Q: The target is a cysteine methyltransferase from Armatimonadota, or possibly one domain of it: MGVKEDIFAVVRTIPRGMVLSYGQVAEMLPTGPMPARIVGQIMAQSPPDVPWQRVVARDGTLAIAKRSPAMAAQQRQLLESEGVTFDPAGRVNMDRHCWQTGGFVGGLFDDE

The starting design is an 88-residue minibinder: MSLAEIAKEFLEAIEEAFKKMLEGGNKEEILKAVKKEADKNPELKRLYRKFEKAYDHLLNMEKEIAKGLAPLVVKRMAFILKKIVKKQ

Here is the predicted structure of the unmutated complex.
């Protein structure tokens, strides 16, 4: 199974109404961490069944806005339909919506 | 028995543990079986503690989420075990 499939498998585990950062997804990969930018590049190829909307920048920014304001609007719509809230700057309220348990599991093996 | 064989049996016990967890098996019995394999080598004892924490977190998740994460944890532990065996 390749890195792309591993990324999609991680993203599929993110619960509705929760998000992870690109860096957190990278930390959950079996081979160890990789640059968060690479995760973002691969996410652009997400099949329809992967909840790509649940991956955001560490600060809650919808990073896809730099390439496509239309896709950022779609991402926000999908996240809001899941109960995700945004601050006035347009960032996800990470204190509320960051998936802490998933991030903790991913980090258990960081020193291995 | 070689470290490689011990590590392989430990990994297989971990895979079986997550399968039994998802089937609703008894936690004490499941963890005991994994610990038995881990006790064969100090590096595995150390890694067992991380496995146990991962097990507890997955047990507290919704079953479909845990079912998706368990293979990723196993794959990560397999990678770490390869490094441990290679050092020997």
């Amino acid at each position: 199974m390749g890195v792309k499939e591993d990324i999609f498998a991680v993203v599929r585990t993110i619960p509705r109404g929760m998000v992870l950062s690109y860096g957190q997804v990278a930390e959950m990969l079996p081979t160890g961490p990789m640059p968060a930018r690479i995760v973002g590049q691969i996410m652009a190829q997400s099949p329809p069944d992967v909840p790509w909307q649940r991956v955001v920048a560490r600060d809650g920014t919808l990073a896809i806005a730099k390439r496509s304001p239309a896709m950022a609007a779609q991402q926000r719509q999908l996240l809001e339909s899941e109960g995700v809230t945004f601050d006035p700057a347009g960032r996800v309220n990470m204190d509320r919506h960051c998936w802490q348990t998933g991030g903790f599991v991913g980090g258990l093996f960081d020193d291995e | 028995m070689s470290l490689a064989e011990i590590a392989k049996e430990f990994l297989e016990a971990i895979e079986e543990a997550f399968k039994k967890m998802l089937e609703g098996g008894n936690k004490e019995e499941i963890l005991k079986a994994v610990k038995k394999e881990a006790d064969k080598n100090p590096e595995l004892k150390r890694l067992y503690r991380k496995f146990e924490k991962a097990y507890d977190h997955l047990l507290n998740m919704e079953k479909e989420i845990a079912k998706g994460l368990a293979p990723l944890v196993v794959k990560r532990m397999a990678f770490i075990l390869k490094k441990i065996v290679k050092k020997q």

Where do they meet?

A: Binder helices 3 and 4 cover a hydrophobic target surface that includes V10, P30, W99, V105, L108 and F109, bordered by acidic D6, D111 and E112. All structures and outcomes here come from computation, not experiment.

Q: Binder K75 forms a salt bridge with target D6 and touches P30, while binder F79 rests on target T31. Is K75→L with F79→Y better, worse or equivalent?

A: Worse, by prediction, so the start remains the reference, our best design so far. The variant has no reliable pose, leaving the cause unclear.

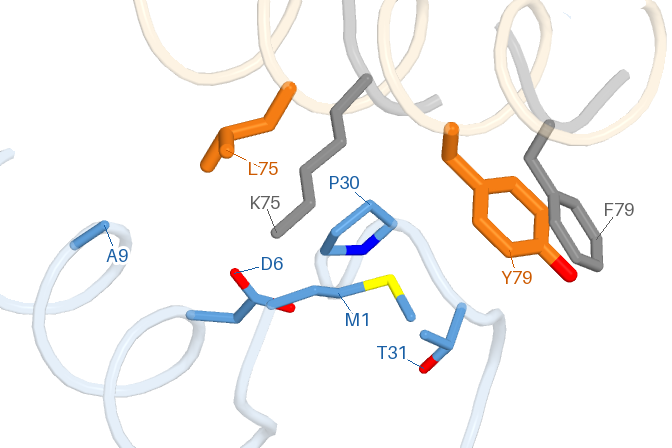
K75→L and F79→Y near target D6, P30 and T31, with old side chains gray, new ones orange and target residues blue. Dashes in these pictures mark polar contacts in a single prediction; the text counts only contacts that most of the models share.

Q: Binder L58 touches target V105, L72 touches A9 and V10, and V73 touches F109. Do L58→A, L72→F and V73→L make it stick better?

A: No, predicted binding worsens, and the placement becomes uncertain. Trimming one side chain while enlarging two may spoil the fit.

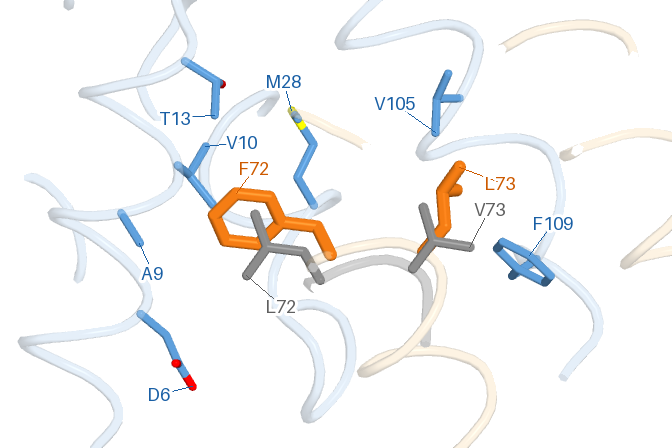
L72→F and V73→L near target A9, V10, V105 and F109.

Q: At two of those same positions, does L72→I with V73→I gain or lose affinity?

A: It gains a great deal of predicted affinity and becomes the reference. I72 touches target V10, I73 reaches both V105 and F109, and binder L47 picks up E112. Beta-branched isoleucine may fit this surface more closely, though the mutations share the credit.

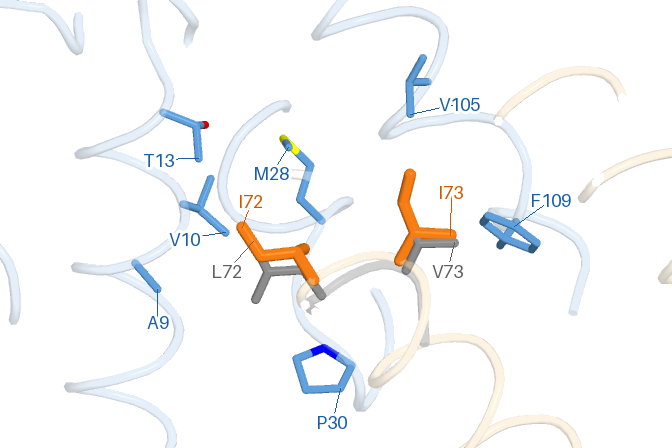
L72→I and V73→I near target V10, M28, V105 and F109.

Q: M61, in a binder loop, lies against target W99 and T101. Is M61→E predicted to bind more strongly?

A: Yes, it appears to, and E61 is carried forward. It leaves W99 but hydrogen-bonds to T101, as binder H57 now does. These bonds to the threonine plausibly outweigh some lost packing on target V105.

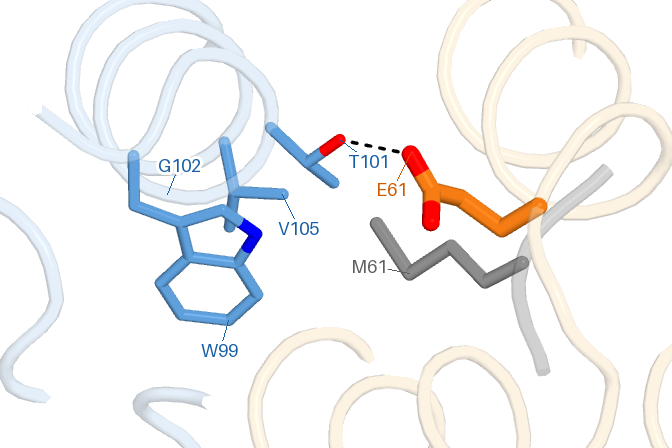
M61→E near target W99 and T101.

Q: Binder I73 sits against target V105 and F109. Does I73→N give the target a stronger partner?

A: No, a far weaker one is predicted, with no dependable pose. A polar amide probably pays heavily for burial among these nonpolar groups.

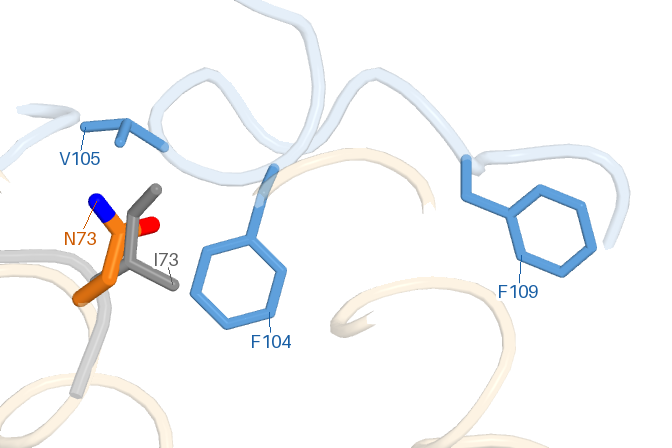
I73→N near target F104, V105 and F109.

Q: Binder R76 touches target P30 and F109 and hydrogen-bonds to their backbones. Should R76→K leave binding intact or change it?

A: Predicted binding stays about intact, and the reference keeps R76. Lysine touches the same residues but bonds to the backbone of target E27 and L29, apparently an even trade.

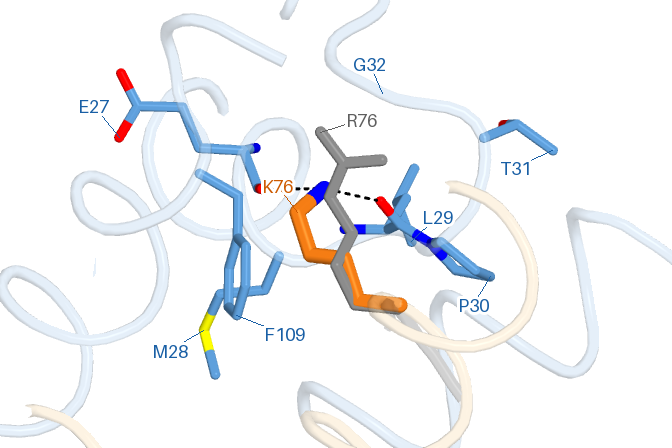
R76→K near target E27, L29, P30 and F109.

Q: Binder A54 grazes target F104 and L108, and I80 rests on F109 and E112. How does A54→I with I80→N fare, adding R76→Y at that backbone-bonding position?

A: It is modelled as a far worse binder. I54 reaches target L108 and Y76 keeps the bond to F109, but N80 only brushes P30, and salt bridges from binder R46 to E112 and K50 to D111 disappear. Lost hydrophobic cover over F109 may contribute, but no mutation is isolated.

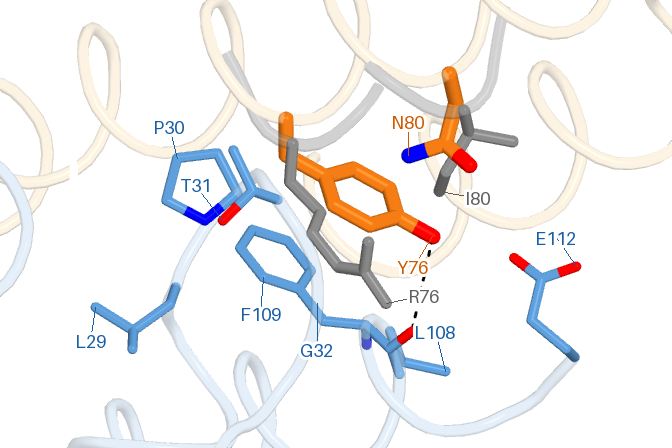
R76→Y and I80→N near target P30, F109 and E112.

Q: Binder Y55 has no lasting target contact, H57 bonds to target T101 and touches F104, and F79 lies on P30 and T31. Do Y55→H, H57→V and F79→Y improve binding?

A: Yes, predicted binding improves, and all three join the reference. H55 still makes no lasting contact, V57 keeps only F104, and Y79 lies on the same residues as before. The contacts don't explain the gain.

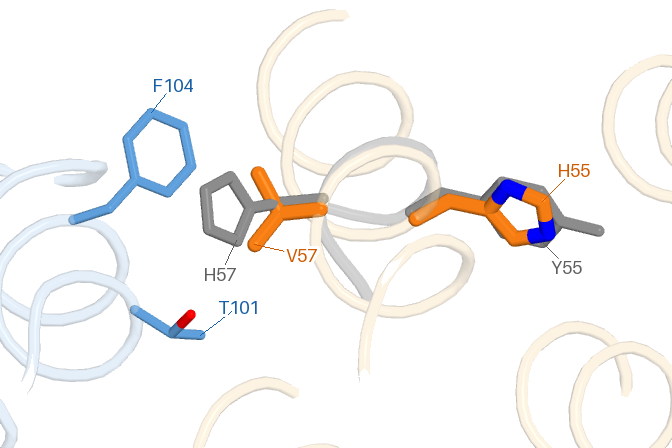
H57→V and Y55→H with target T101 and F104.

Q: K8, in binder helix 1, is away from the interface. Does K8→E gain or lose affinity?

A: Neither; computed affinity is roughly conserved, probably because E8 is equally remote. K8 stays.

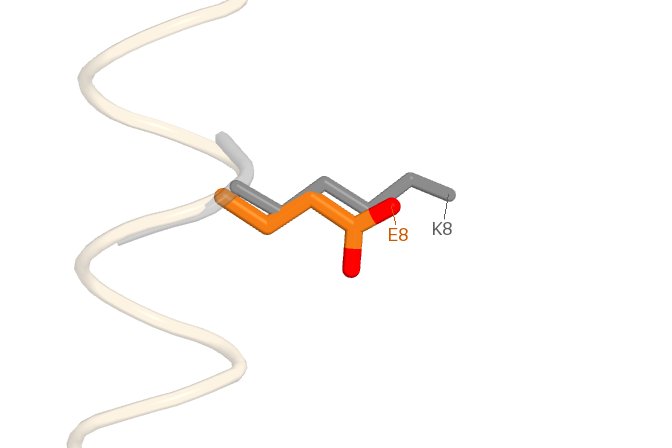
K8→E, with no target residue close enough to draw.

Q: Binder Y79 covers target P30 and T31. Is Y79→L predicted to bind more strongly?

A: No, it appears to bind more weakly. Leucine touches both, but binder I72 loses target A9 and M28. A broad aromatic ring may seat helix 4 better against this loop.

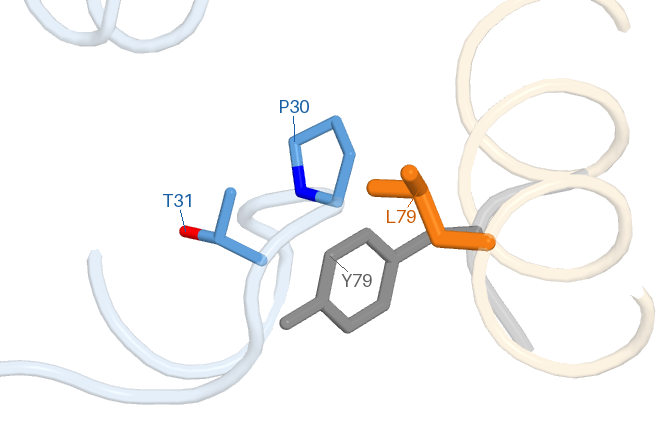
Y79→L near target P30 and T31.

Q: Binder K75 still pairs with target D6 and touches P30. Does K75→H make a stronger partner?

A: No, an about equivalent one is predicted, and K75 stays. Histidine keeps P30 without the salt bridge, suggesting that the bridge is dispensable.

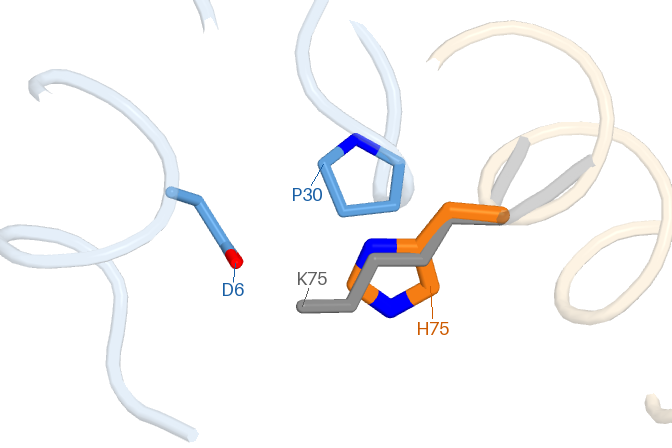
K75→H near target D6 and P30.

Q: Binder K53 leans on target L108, and L69 on W99. Should I expect K53→E with L69→Q to change binding?

A: Expect a large change for the worse, with no trustworthy pose. Glutamine may cover the tryptophan poorly, or glutamate may be repelled by the target's acidic tail.

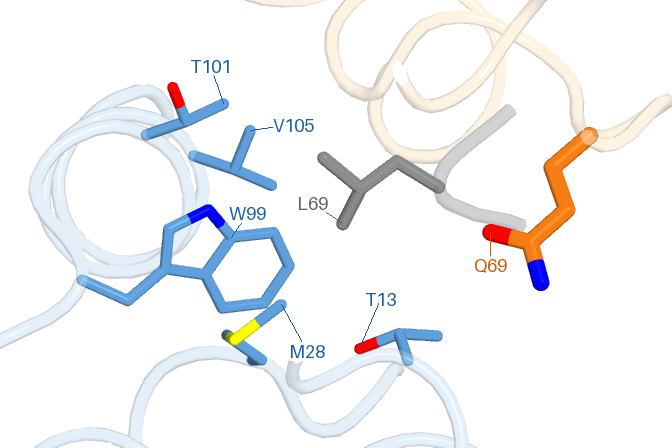
L69→Q, laid onto the earlier design's pose, near target T13, W99 and V105.

Q: Binder R46 pairs with target E112, G68 skims T13, and K75 pairs with D6. How do you rate R46→K, G68→A and K75→E together?

A: As a far worse binder, by prediction. K46 pairs with target D111 and E112, and A68 still skims T13, but E75 puts negative charge beside D6. Repulsion is a likely contributor, though it isn't tested alone.

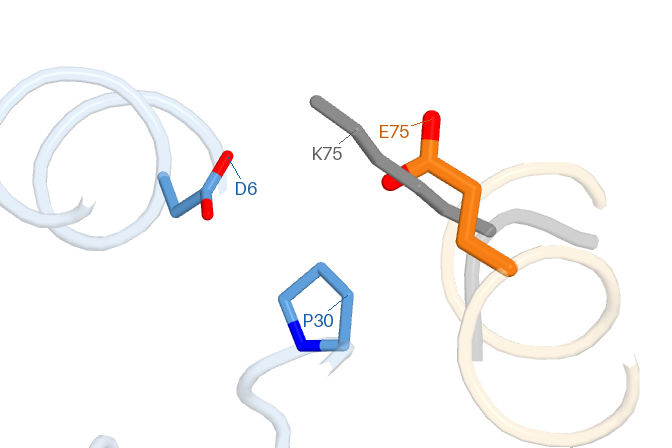
K75→E near target D6 and P30.

Q: Binder E61 bonds to target T101, and I73 rests on V105. Do E61→Y and I73→M make it stick better?

A: No, modelled binding gets much worse. Y61 loses the hydrogen bond and hardly meets the target, M73 shifts to target F104 and L108, and salt bridges to E112 break. Either mutation could be unsettling the fit.

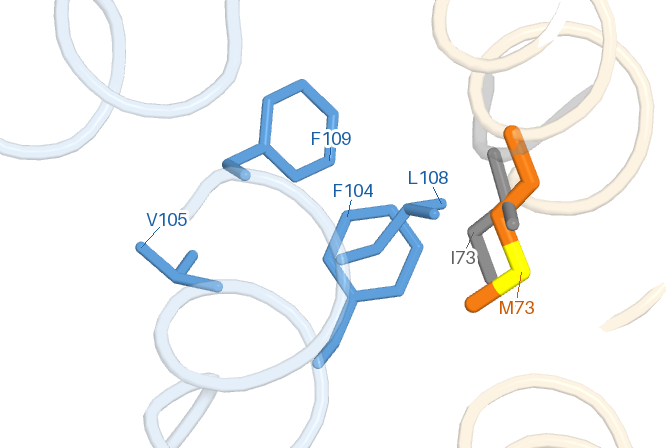
I73→M near target F104, V105 and L108.

Q: Binder K50 pairs with target D111 and E112, touches F109 and bonds to the backbone of L108. Does K50→Y, with I73→W at the V105 contact, gain or lose affinity?

A: It loses a great deal of predicted affinity, and no clear pose emerges. Tyrosine lacks the charge for those salt bridges, and tryptophan may be too bulky.

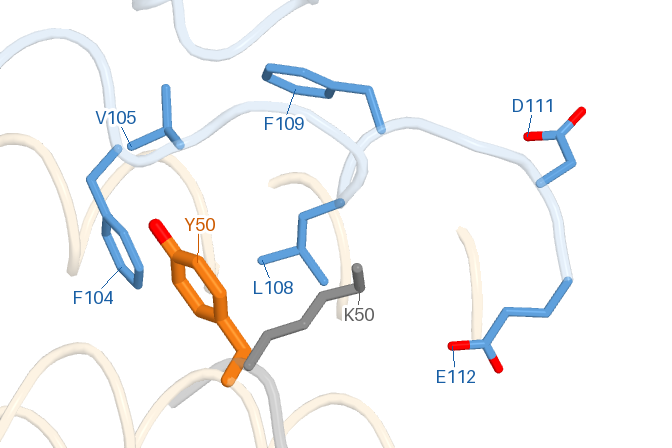
K50→Y near target L108, F109, D111 and E112.

Q: K32, in binder helix 2, has no lasting target contact, while R76 bonds to the backbone of target P30 and F109. Is K32→A with R76→K predicted to bind more strongly?

A: Yes, it appears to, and both are kept. K76 bonds to the backbone of target E27 and L29, and binder Y79 gains a backbone bond to G32. A32 stays off the interface. Since R76→K alone is neutral in an earlier reference, the gain may depend on A32 or on the changed background, including Y79.

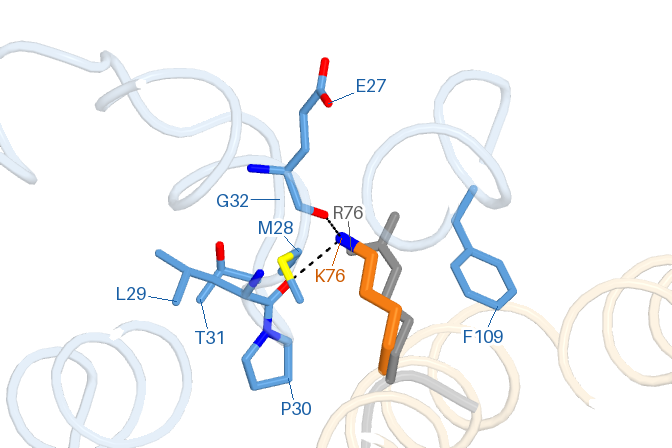
R76→K near target E27, L29, G32 and F109.

Q: Which design is best overall?

A: That variant, predicted to bind far better than the start. It carries K32→A, Y55→H, H57→V, M61→E, L72→I, V73→I, R76→K and F79→Y: MSLAEIAKEFLEAIEEAFKKMLEGGNKEEILAAVKKEADKNPELKRLYRKFEKAHDVLLNEEKEIAKGLAPIIVKKMAYILKKIVKKQ

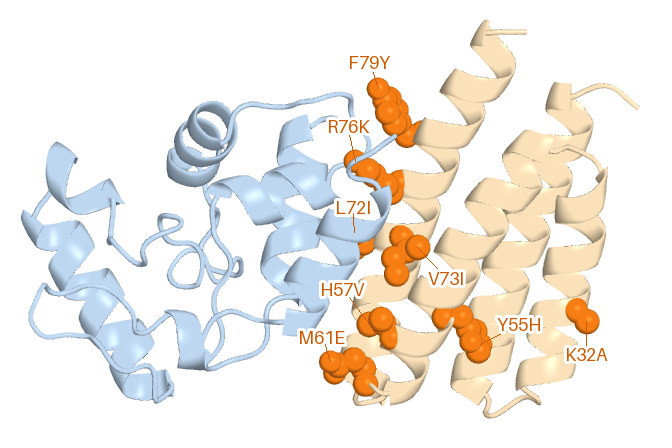
The final complex, with the target pale blue, the binder pale orange and side chains that differ from the start as orange spheres.

Q: What does this target want from a binder?

A: The predictions favor a hydrophobic face on binder helix 4: I65 and L69 on target W99, I72 near V10 and M28, I73 on V105, and M77 and I80 on F109. Around it, they favor a hydrogen-bond acceptor at 61 for target T101, an aromatic ring at 79 over P30 and T31, lysine or arginine at 76 for backbone bonds, and positive charges at 46 and 50 facing the acidic tail.

They disfavor polar asparagine at 73 and leucine at 79. Less certainly, because these mutations come in combinations, they disfavor leucine or larger residues at 73, polar ones at 69 and 80, losing the charge at 50, and an acid at 75 beside target D6.